Biochemist: How does an antibody grip a largely helical surface where greasy side chains lie among glutamines and charged groups? The target is a type II toxin-antitoxin system RelE/ParE family toxin from a Verrucomicrobiota bacterium.

Target sequence: MRKPLVVNPEALERLASLSQASRQLCLDAIFGLVEAFGRPHVHSGLSIRKLRPSVFECRAGLDLRILFRDRPESLQVAFIGTHDEVQHELKRGKYG

Starting antibody Fv: VH: EVQLQQSGTVLARPGTSVKMSCKASGYTYSRFSSHWVKQRPGQGLEWIGSIFTILRLTNYKQKFKGKAKLTAVTSASTAYMEVNSLTNEDSAVYYCTRQRYRGKSNYWGQGTLVTVSA VL: DIQMTQTTSSLSASLGDRVTIGCRASQDIGNYLNWYQQKPDGAVRLLIYYSTQLHSGVPSRFSGSGSGTHFSLTISNLEQEDIGTYFCHQNDKFPETFGSGTKLEIK

Co-folded model of the target and the binder:
């Protein structure tokens, strides 16, 4: 029942570019998605927000957002960025 | 207690490759990054790169990109490093280490001595 | 890349002494600074992580301090087993980097 989590190359590259503090916040959020997404009654504190039918966002600390897609075969972390960077990505991406 | 056991000493010829291993015991391999560190004789420690196996996140110091390749087998709790196109400059002790992603502890292997000679 | 500077390459001290080893980062690394001891036989162990946190099994005579760019390791009441080379290490940003080391000898 639980889908594997896949992190896109661009998101992996962003994780590598962050400070350890910011990277830990993102990893906490990513691992929280593995535990909580699609599970009612699991208390995650991730502030998951639906942006499109299969596209979601969660927070990683105050400044960063994680954009992820609920695909048939996987939960896909597509992008990591600030609010403005995510808004720009949504306008440029193929997020149905 | 976590123990890291590294593979044995390697005597290699220039131009060949070596693949060394680092096996963890004492708990299930999970949310750790495995790191590799080079020390040439009489010199300090030089970070080569890391692999965070569960996310397949790899990072390399620029000089080792394409030179070293980090892999891992989660079911065997083993990380690997392959160093290609060996030269005398690659003669060193190579340590593996593990870091929890929250930085609470860091374990070191005993080192693998690699000697490259004609 | 973040450069880690240990200006003292070696120091000599007597049993029971208190010594302090400094480490400076070229950029703000917060508290992501670790201290290691390398014994003469090559074995390396973690002493302090996150600038001030004592690693399990390490004697309390070891302590770390600092944040940002200036850090120190203090060894109180030196013992013979404290012989070795001490390295600082930053794991805030990739590539991770080490100081050049400070060799401690006991007179």
């Amino acid at each position: 029942m639980r889908k594997p989590l896949v992190v896109n190359p661009e998101a992996l590259e962003r994780l590598a570019s962050l400070s350890q503090a910011s990277r830990q916040l993102c990893l906490d959020a990513i691992f929280g998605l593995v535990e909580a997404f699609g599970r009612p009654h699991v208390h995650s504190g991730l502030s998951i927000r639906k942006l499109r039918p299969s596209v979601f966002e969660c927070r990683a600390g105050l400044d960063l957002r994680i954009l992820f897609r609920d695909r048939p075969e996987s939960l896909q972390v597509a992008f990591i960025g600030t609010h403005d960077e995510v808004q720009h990505e949504l306008k440029r991406g193929k997020y149905g | 207690e976590v123990q890291l056991q590294q593979s044995g000493t390697v005597l290699a010829r220039p131009g060949t490759s070596v693949k060394m291993s680092c096996k963890a015991s004492g708990y299930t391999y999970s949310r750790f990054s495995s790191h590799w560190v080079k020390q040439r004789p009489g010199q300090g420690l030089e970070w080569i790169g890391s692999i965070f196996t569960i996310l397949r996140l790899t990072n390399y110091k620029q000089k080792f990109k394409g030179k070293a390749k980090l892999t891992a087998v989660t079911s065997a709790s083993t990380a690997y490093m392959e160093v290609n196109s060996l030269t005398n400059e690659d003669s060193a002790v190579y340590y593996c280490t593990r870091q929890r992603y929250r930085g609470k502890s860091n374990y070191w292997g005993q080192g693998t001595l690699v000697t490259v000679s004609a | 890349d973040i450069q880690m500077t240990q200006t003292t390459s070696s120091l000599s001290a007597s049993l029971g002494d208190r010594v302090t080893i400094g480490c400076r980062a070229s950029q703000d690394i917060g508290n992501y600074l670790n201290w290691y001891q390398q014994k003469p036989d090559g074995a390396v162990r973690l002493l302090i992580y996150y600038s001030t946190q004592l690693h399990s099994g390490v004697p309390s005579r070891f302590s770390g301090s600092g944040s940002g760019t200036h850090f120190s390791l203090t060894i109180s009441n030196l013992e013979q087993e404290d012989i070795g080379t001490y390295f600082c290490h930053q794991n805030d940003k990739f590539p991770e980097t080490f100081g050049s080391g400070t060799k401690l000898e006991i007179k």

Structural biologist: Every structure and outcome here is computed, and none rests on a binding measurement. Numbering runs sequentially along each chain. Initially, the heavy-chain loops cover target L12, Q24, L27, D28 and F31, while the light-chain loops meet target A16, S19, Q20, A21 and R23. Each mutant is built on the best design so far and compared with it; call that the reference.

Biochemist: Does heavy-chain R31N+F52Y weaken binding?

Structural biologist: Yes, it is predicted to. In the reference, R31 in CDR-H1 and F52 in CDR-H2 both lie against target F31. The shorter asparagine only grazes that ring, and the tyrosine keeps only target L27. Uncovering the ring is the likely cost, though either edit could be responsible.

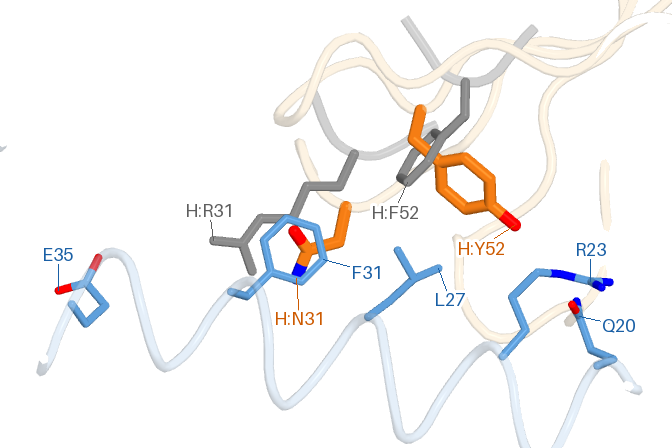
Heavy-chain R31N+F52Y near target L27 and F31, with old side chains gray, new ones orange and target residues blue. The close-ups each come from a single predicted structure, whose polar contacts are dashed; the discussion ignores those that don't recur across predictions.

Biochemist: Does heavy-chain Y101T+R102N with light-chain F94I retain, exceed or fall short of the reference's binding?

Structural biologist: It retains it, by prediction. In CDR-H3, Y101 gives up its packing on target L27 and F31, and both edited positions lose their bonds to target D28. Heavy-chain R31 picks up a salt bridge to D28, which may compensate. Light-chain I94 still covers target A16 and R23.

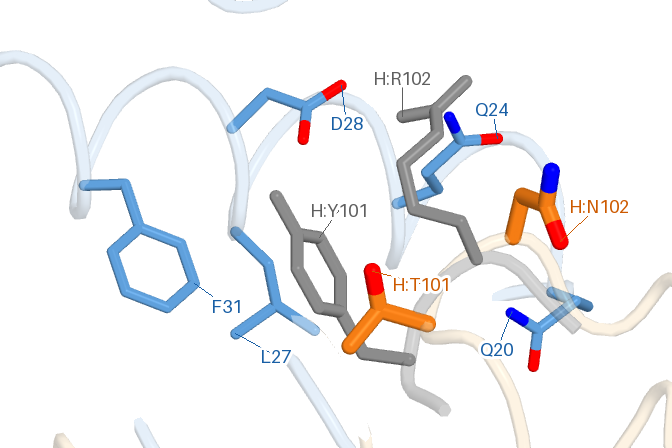
Heavy-chain Y101T+R102N with target Q20, Q24, L27, D28 and F31.

Biochemist: So if I introduce heavy-chain Y101H with light-chain Y32W, does binding go down?

Structural biologist: No, predicted binding goes up, and this becomes the reference. Histidine keeps the tyrosine's contacts with target L27, F31 and D28, and packs against target Q24 in place of a backbone hydrogen bond. In CDR-L1, tryptophan lays a broader ring on target Q20. Heavy-chain L55 and L57 also reach target I30 and V7, respectively. Neither edit can be credited alone.

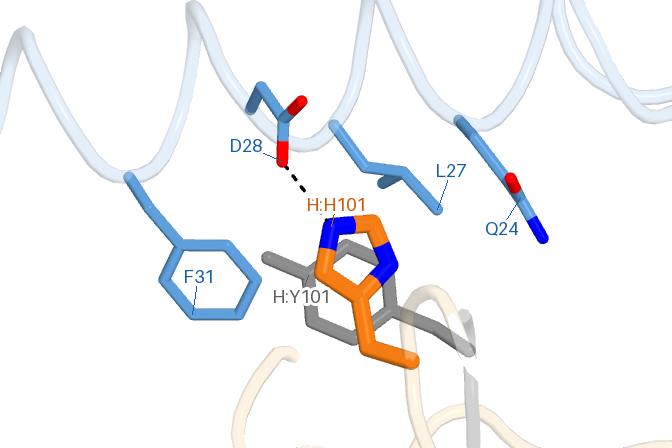
Heavy-chain Y101H with target Q24, L27, D28 and F31.

Biochemist: Say whether heavy-chain R102W raises binding.

Structural biologist: It doesn't; it lowers it in the model. Tryptophan trades the salt bridge with target D28 for packing across target Q20, Q24, L27 and F31, while heavy-chain H101 loses its packing on Q24 and L27. The bulky ring seems to displace its neighbour, so touching more residues brings no gain.

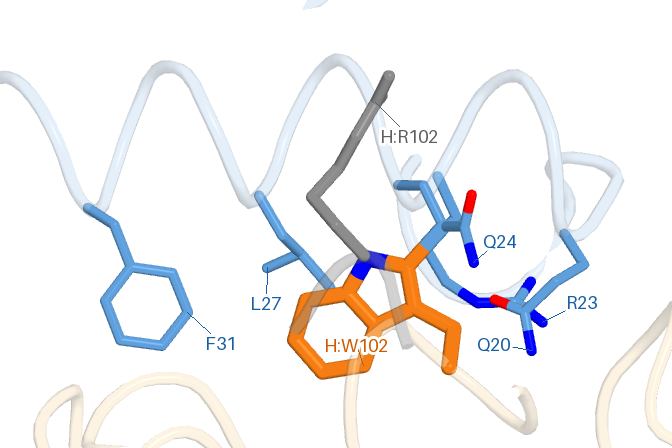
Heavy-chain R102W with target Q20, Q24, L27 and F31, the old binder laid onto the new pose.

Biochemist: True or false: heavy-chain F32A+N59W+H101L would boost affinity.

Structural biologist: True, computed affinity goes up, and all three edits carry forward. In CDR-H2, N59 only skims the target, whereas tryptophan covers target L12, L15 and A16 and hydrogen-bonds to the L12 backbone. An indole suits such a patch, offering a broad nonpolar face and one donor. Leucine at 101 packs on target L27 and D28, and its backbone bonds to target Q24. Position 32 makes no lasting contact either way. The tryptophan is a plausible contributor, but it isn't isolated.

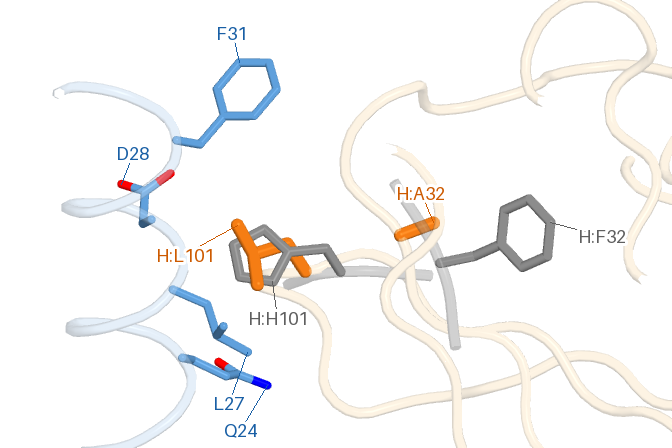
Heavy-chain H101L and F32A with target Q24, L27, D28 and F31.

Biochemist: Does heavy-chain L101F with light-chain N91S weaken binding?

Structural biologist: No, predicted binding looks unaffected, so the reference stays. Phenylalanine covers target L27 and D28 as leucine does, and packs on target Q24, although CDR-H3 loses two backbone hydrogen bonds to that residue. In CDR-L3, serine keeps the backbone bond to target Q20 and adds one from its side chain. The changes may offset each other.

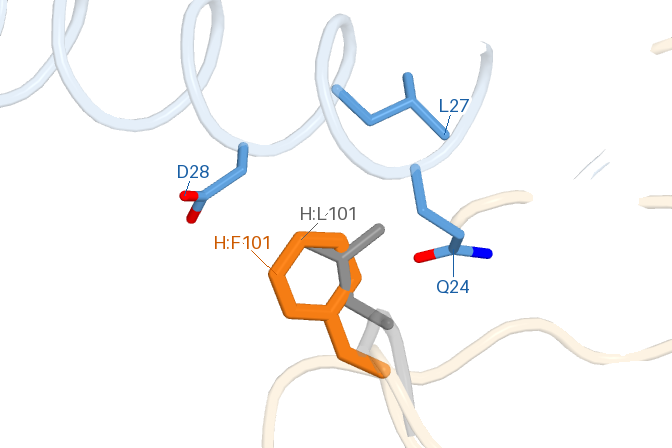
Heavy-chain L101F with target Q24, L27 and D28.

Biochemist: How does heavy-chain I54T+R102N with light-chain D92N compare with the reference?

Structural biologist: It retains the modelled binding. Threonine nearly lets go of target F31, and N102 exchanges the salt bridge with target D28 for a backbone bond to target Q20. Light-chain N92 reproduces the aspartate's contacts with target S19, Q20 and R23. These mostly involve backbone atoms, so the charge at 92 appears dispensable.

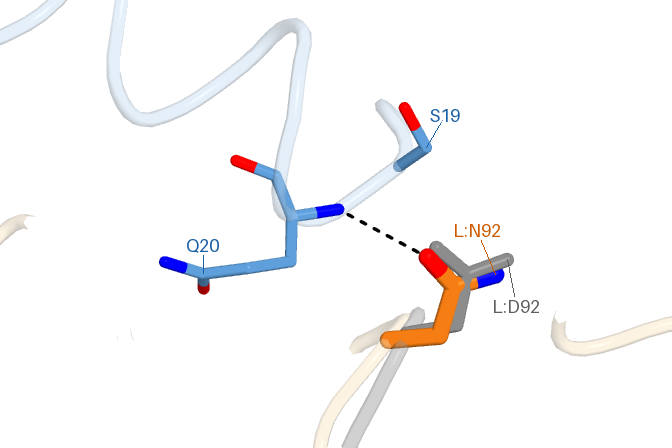
Light-chain D92N with target S19 and Q20.

Biochemist: If I introduce heavy-chain L57D, does binding go down?

Structural biologist: Yes, the prediction drops steeply. Leucine in CDR-H2 rests on target V7 and L12. The mutant gives no reliable model of the complex, so its contacts are unknown. Presumably a carboxylate cannot recover the cost of shedding water against that nonpolar patch.

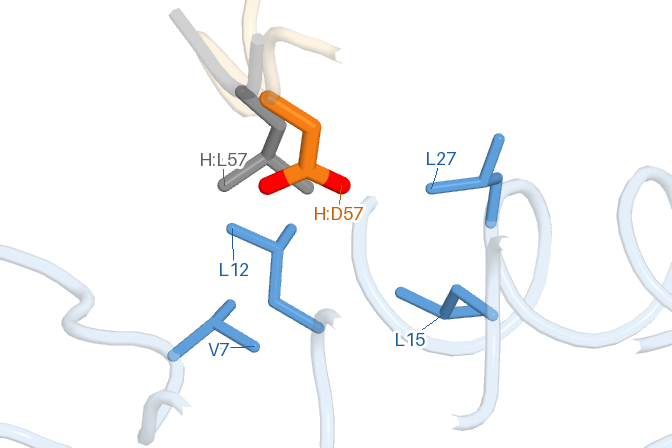
Heavy-chain L57D laid onto the reference pose, with target V7, L12, L15 and L27.

Biochemist: Say whether heavy-chain L55I raises binding.

Structural biologist: It doesn't; computed binding is flat. Isoleucine keeps the leucine's contacts with target I30 and F31 and extends to target L5 and V34, while heavy-chain W59 slips off target A16. Either aliphatic shape seems to serve this greasy surface.

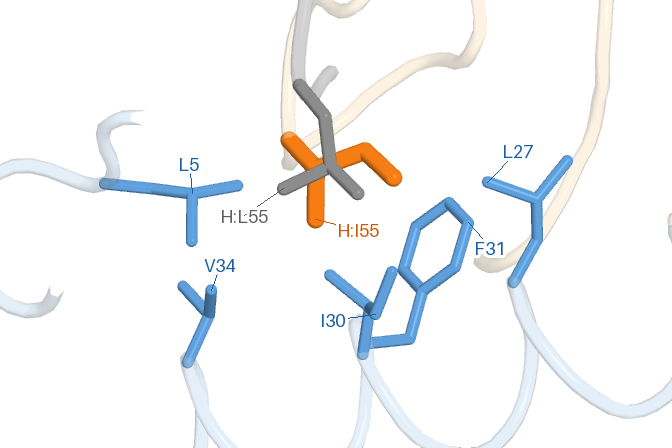
Heavy-chain L55I with target L5, L27, I30, F31 and V34.

Biochemist: True or false: heavy-chain L101F on its own would boost affinity.

Structural biologist: False; predicted affinity stays level. Again the ring packs on target Q24, L27 and D28, and the loop's two backbone bonds to Q24 disappear. Ring and leucine look interchangeable here, which suggests that light-chain N91S made little difference earlier.

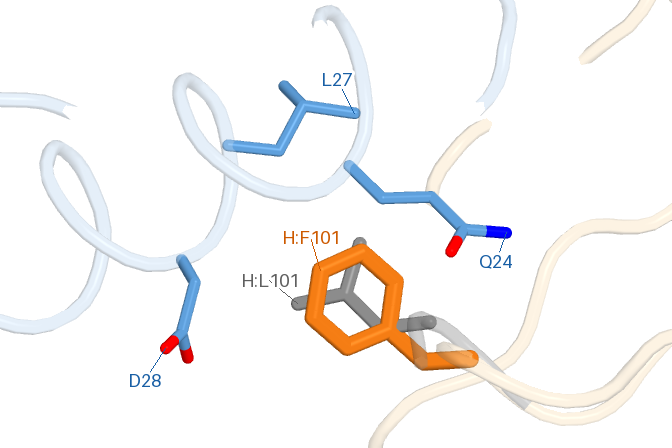
Heavy-chain L101F with target Q24, L27 and D28.

Biochemist: Does heavy-chain R31P+F52K weaken binding?

Structural biologist: Yes, severely in the prediction, and no trustworthy pose emerges. In the reference, R31 forms salt bridges with target D28 and E35 and leans on target F31, while F52 covers target L27. Proline cannot make those bridges and restricts the backbone, and lysine would bring a charge to a hydrophobic spot. Either could do the damage.

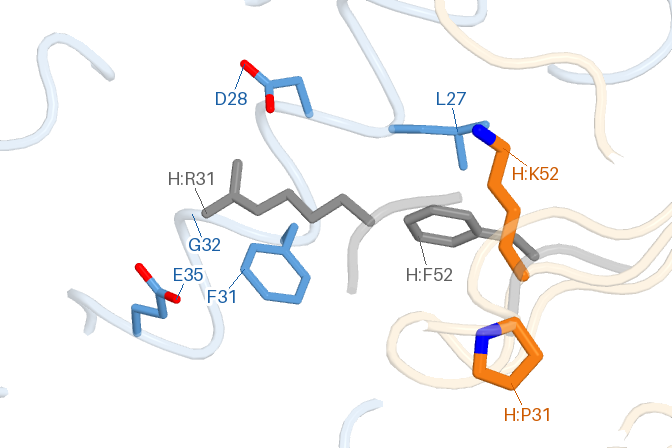
Heavy-chain R31P+F52K laid onto the reference pose, with target L27, D28, F31 and E35.

Biochemist: Does heavy-chain I54V+L55D+R102P retain, exceed or fall short of the reference's binding?

Structural biologist: It falls short in the model. Valine loses target F31, and aspartate leaves target I30 and F31, touching only target L5. Proline gives up the salt bridge with target D28, and heavy-chain L101 loses its backbone bond to target Q24. I suspect the charge beside a greasy patch, but the proline may also disturb CDR-H3.

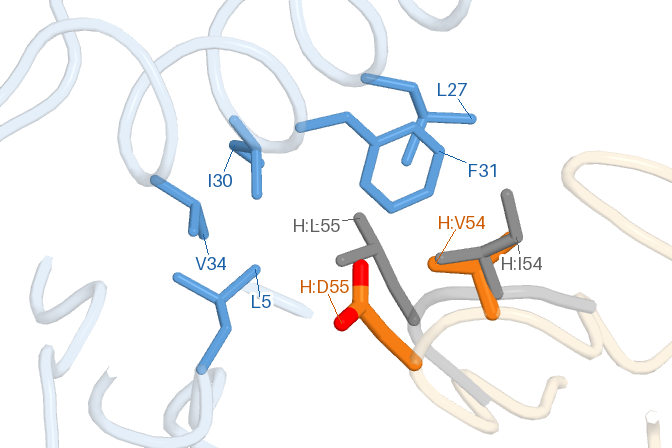
Heavy-chain I54V+L55D with target L5, I30, F31 and V34.

Biochemist: So if I introduce heavy-chain I54V with light-chain F94W, does binding go down?

Structural biologist: No, it is expected to hold steady. Here valine stays on target F31, making it a less likely culprit in the previous mutant. Tryptophan covers target A16 and R23 much as phenylalanine does, though a backbone bond to A16 is lost and heavy-chain W59 loses part of its grip. The extra bulk brings no evident benefit.

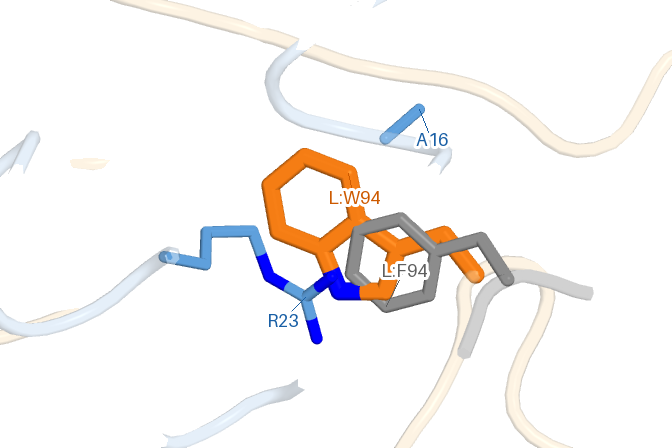
Light-chain F94W with target A16 and R23.

Biochemist: Say whether heavy-chain W59N+L101H+R102G raises binding.

Structural biologist: It doesn't; it lowers predicted binding. Asparagine gives up the tryptophan's hold on target L12, L15 and A16. Histidine hydrogen-bonds to target D28 but leaves target L27, and glycine replaces the D28 salt bridge with a backbone bond to target Q24. That fits a valuable W59, although the CDR-H3 edits may share the blame.

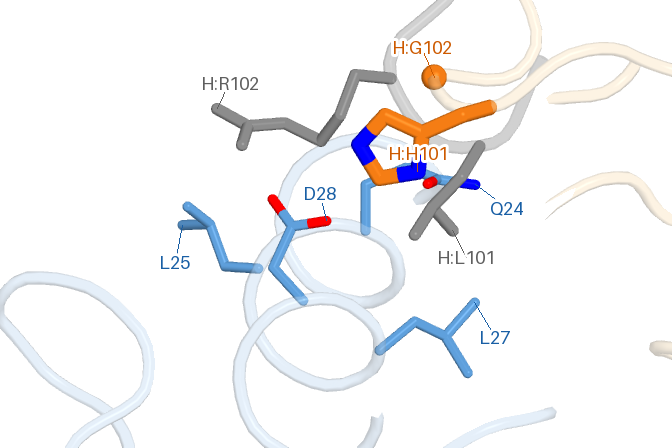
Heavy-chain L101H+R102G with target Q24, L27 and D28.

Biochemist: True or false: heavy-chain F52M would boost affinity.

Structural biologist: True, modelled affinity goes up, and this mutant is the new reference. Phenylalanine by now contacts only target L27, whereas methionine reaches both L27 and F31. Its flexible, uncharged chain probably fits between them better than a rigid ring. Here the gain belongs to a single edit.

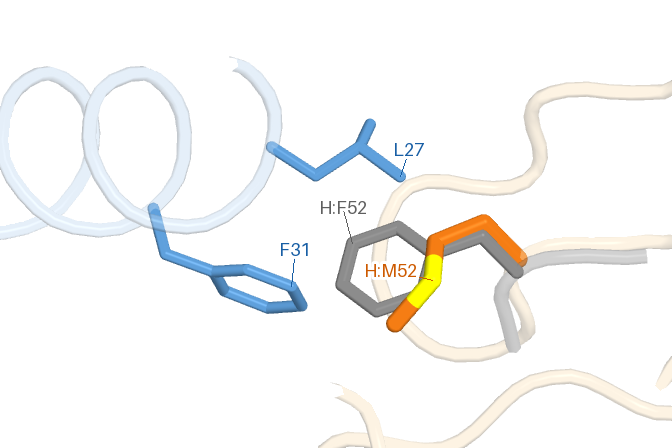
Heavy-chain F52M with target L27 and F31.

Biochemist: Does heavy-chain I54S weaken binding?

Structural biologist: No, computed binding looks unaffected. Serine hardly reaches target F31, on which the isoleucine packs. With threonine and valine also tolerated in combinations, position 54 seems peripheral, perhaps because other heavy-chain residues already cover that ring.

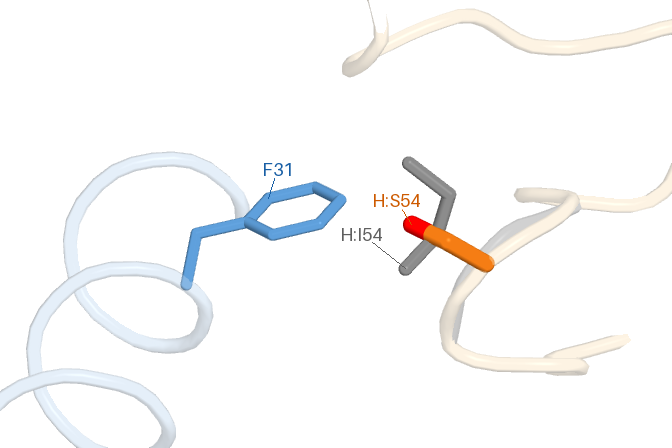
Heavy-chain I54S with target F31.

Biochemist: Where does heavy-chain L57I+L101R stand against the reference?

Structural biologist: Its predicted binding falls short. Isoleucine preserves the contacts with target V7 and L12, which points toward the arginine. That gains a salt bridge with target D28 but abandons the leucine's packing on target Q24, L27 and F31, and heavy-chain R31 loses its own bridge to D28. A further cation seems merely to compete for the same carboxylate.

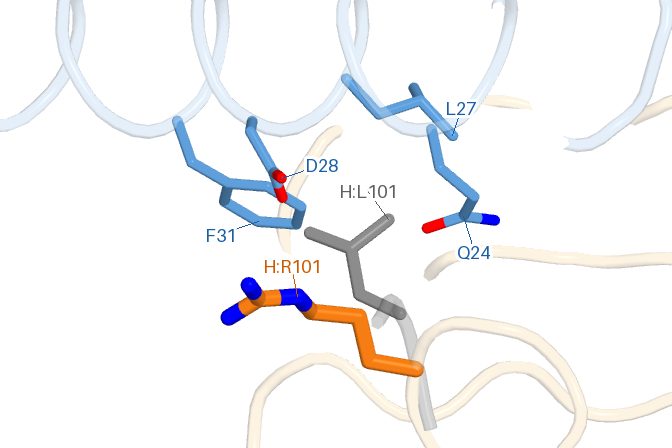
Heavy-chain L101R with target Q24, L27, D28 and F31.

Biochemist: And if I introduce light-chain W32H, does binding go down?

Structural biologist: Yes, it drops in the prediction. Histidine still touches target Q20 and even hydrogen-bonds to it, but no longer covers target A21. Heavy-chain Q99 and G103 also lose their bonds to target Q20 and Q24, respectively. A broad aromatic face appears to be worth more here than the added polar contact.

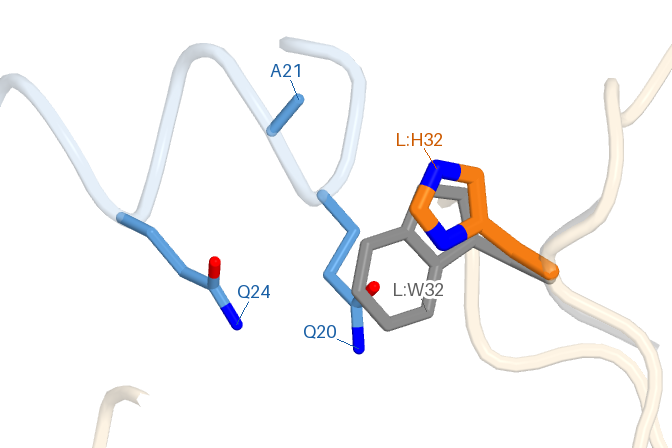
Light-chain W32H with target Q20, A21 and Q24.

Biochemist: Which design comes out best overall?

Structural biologist: The one carrying heavy-chain F32A+F52M+N59W+Y101L and light-chain Y32W. It is predicted to bind far better than the starting antibody, with a confidently modelled interface.

Final sequence: VH: EVQLQQSGTVLARPGTSVKMSCKASGYTYSRASSHWVKQRPGQGLEWIGSIMTILRLTWYKQKFKGKAKLTAVTSASTAYMEVNSLTNEDSAVYYCTRQRLRGKSNYWGQGTLVTVSA VL: DIQMTQTTSSLSASLGDRVTIGCRASQDIGNWLNWYQQKPDGAVRLLIYYSTQLHSGVPSRFSGSGSGTHFSLTISNLEQEDIGTYFCHQNDKFPETFGSGTKLEIK

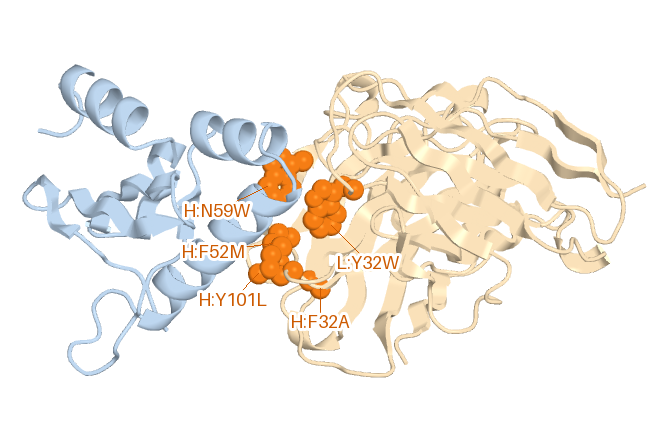
The whole final complex, with the target pale blue, the binder pale orange and side chains that differ from the start as orange spheres.

Biochemist: What does this target want from a binder?

Structural biologist: The predictions favor nonpolar coverage, edged with polar contacts. On the heavy-chain side, that means methionine at 52 against target L27 and F31, leucine or isoleucine at 55 against target I30 and F31, leucine at 57 against target V7 and L12, and tryptophan at 59 over target L12, L15 and A16. Leucine or phenylalanine suits heavy-chain 101, beside target Q24 and L27. Heavy-chain R31 pairs with target D28 and E35, while the bridge from heavy-chain R102 looks replaceable and heavy-chain 54 tolerates small residues.

On the light-chain side, they favor tryptophan at 32 over target Q20 and A21, a hydrophobic residue at 94 against target A16 and R23, and a CDR-L3 backbone placed to bond with target Q20. They argue against aspartate at heavy-chain 57, tryptophan at heavy-chain 102 and histidine at light-chain 32. Less certainly, since those edits come in combinations, they also disfavor charges at heavy-chain 52, 55 and 101 and prolines at heavy-chain 31 and 102.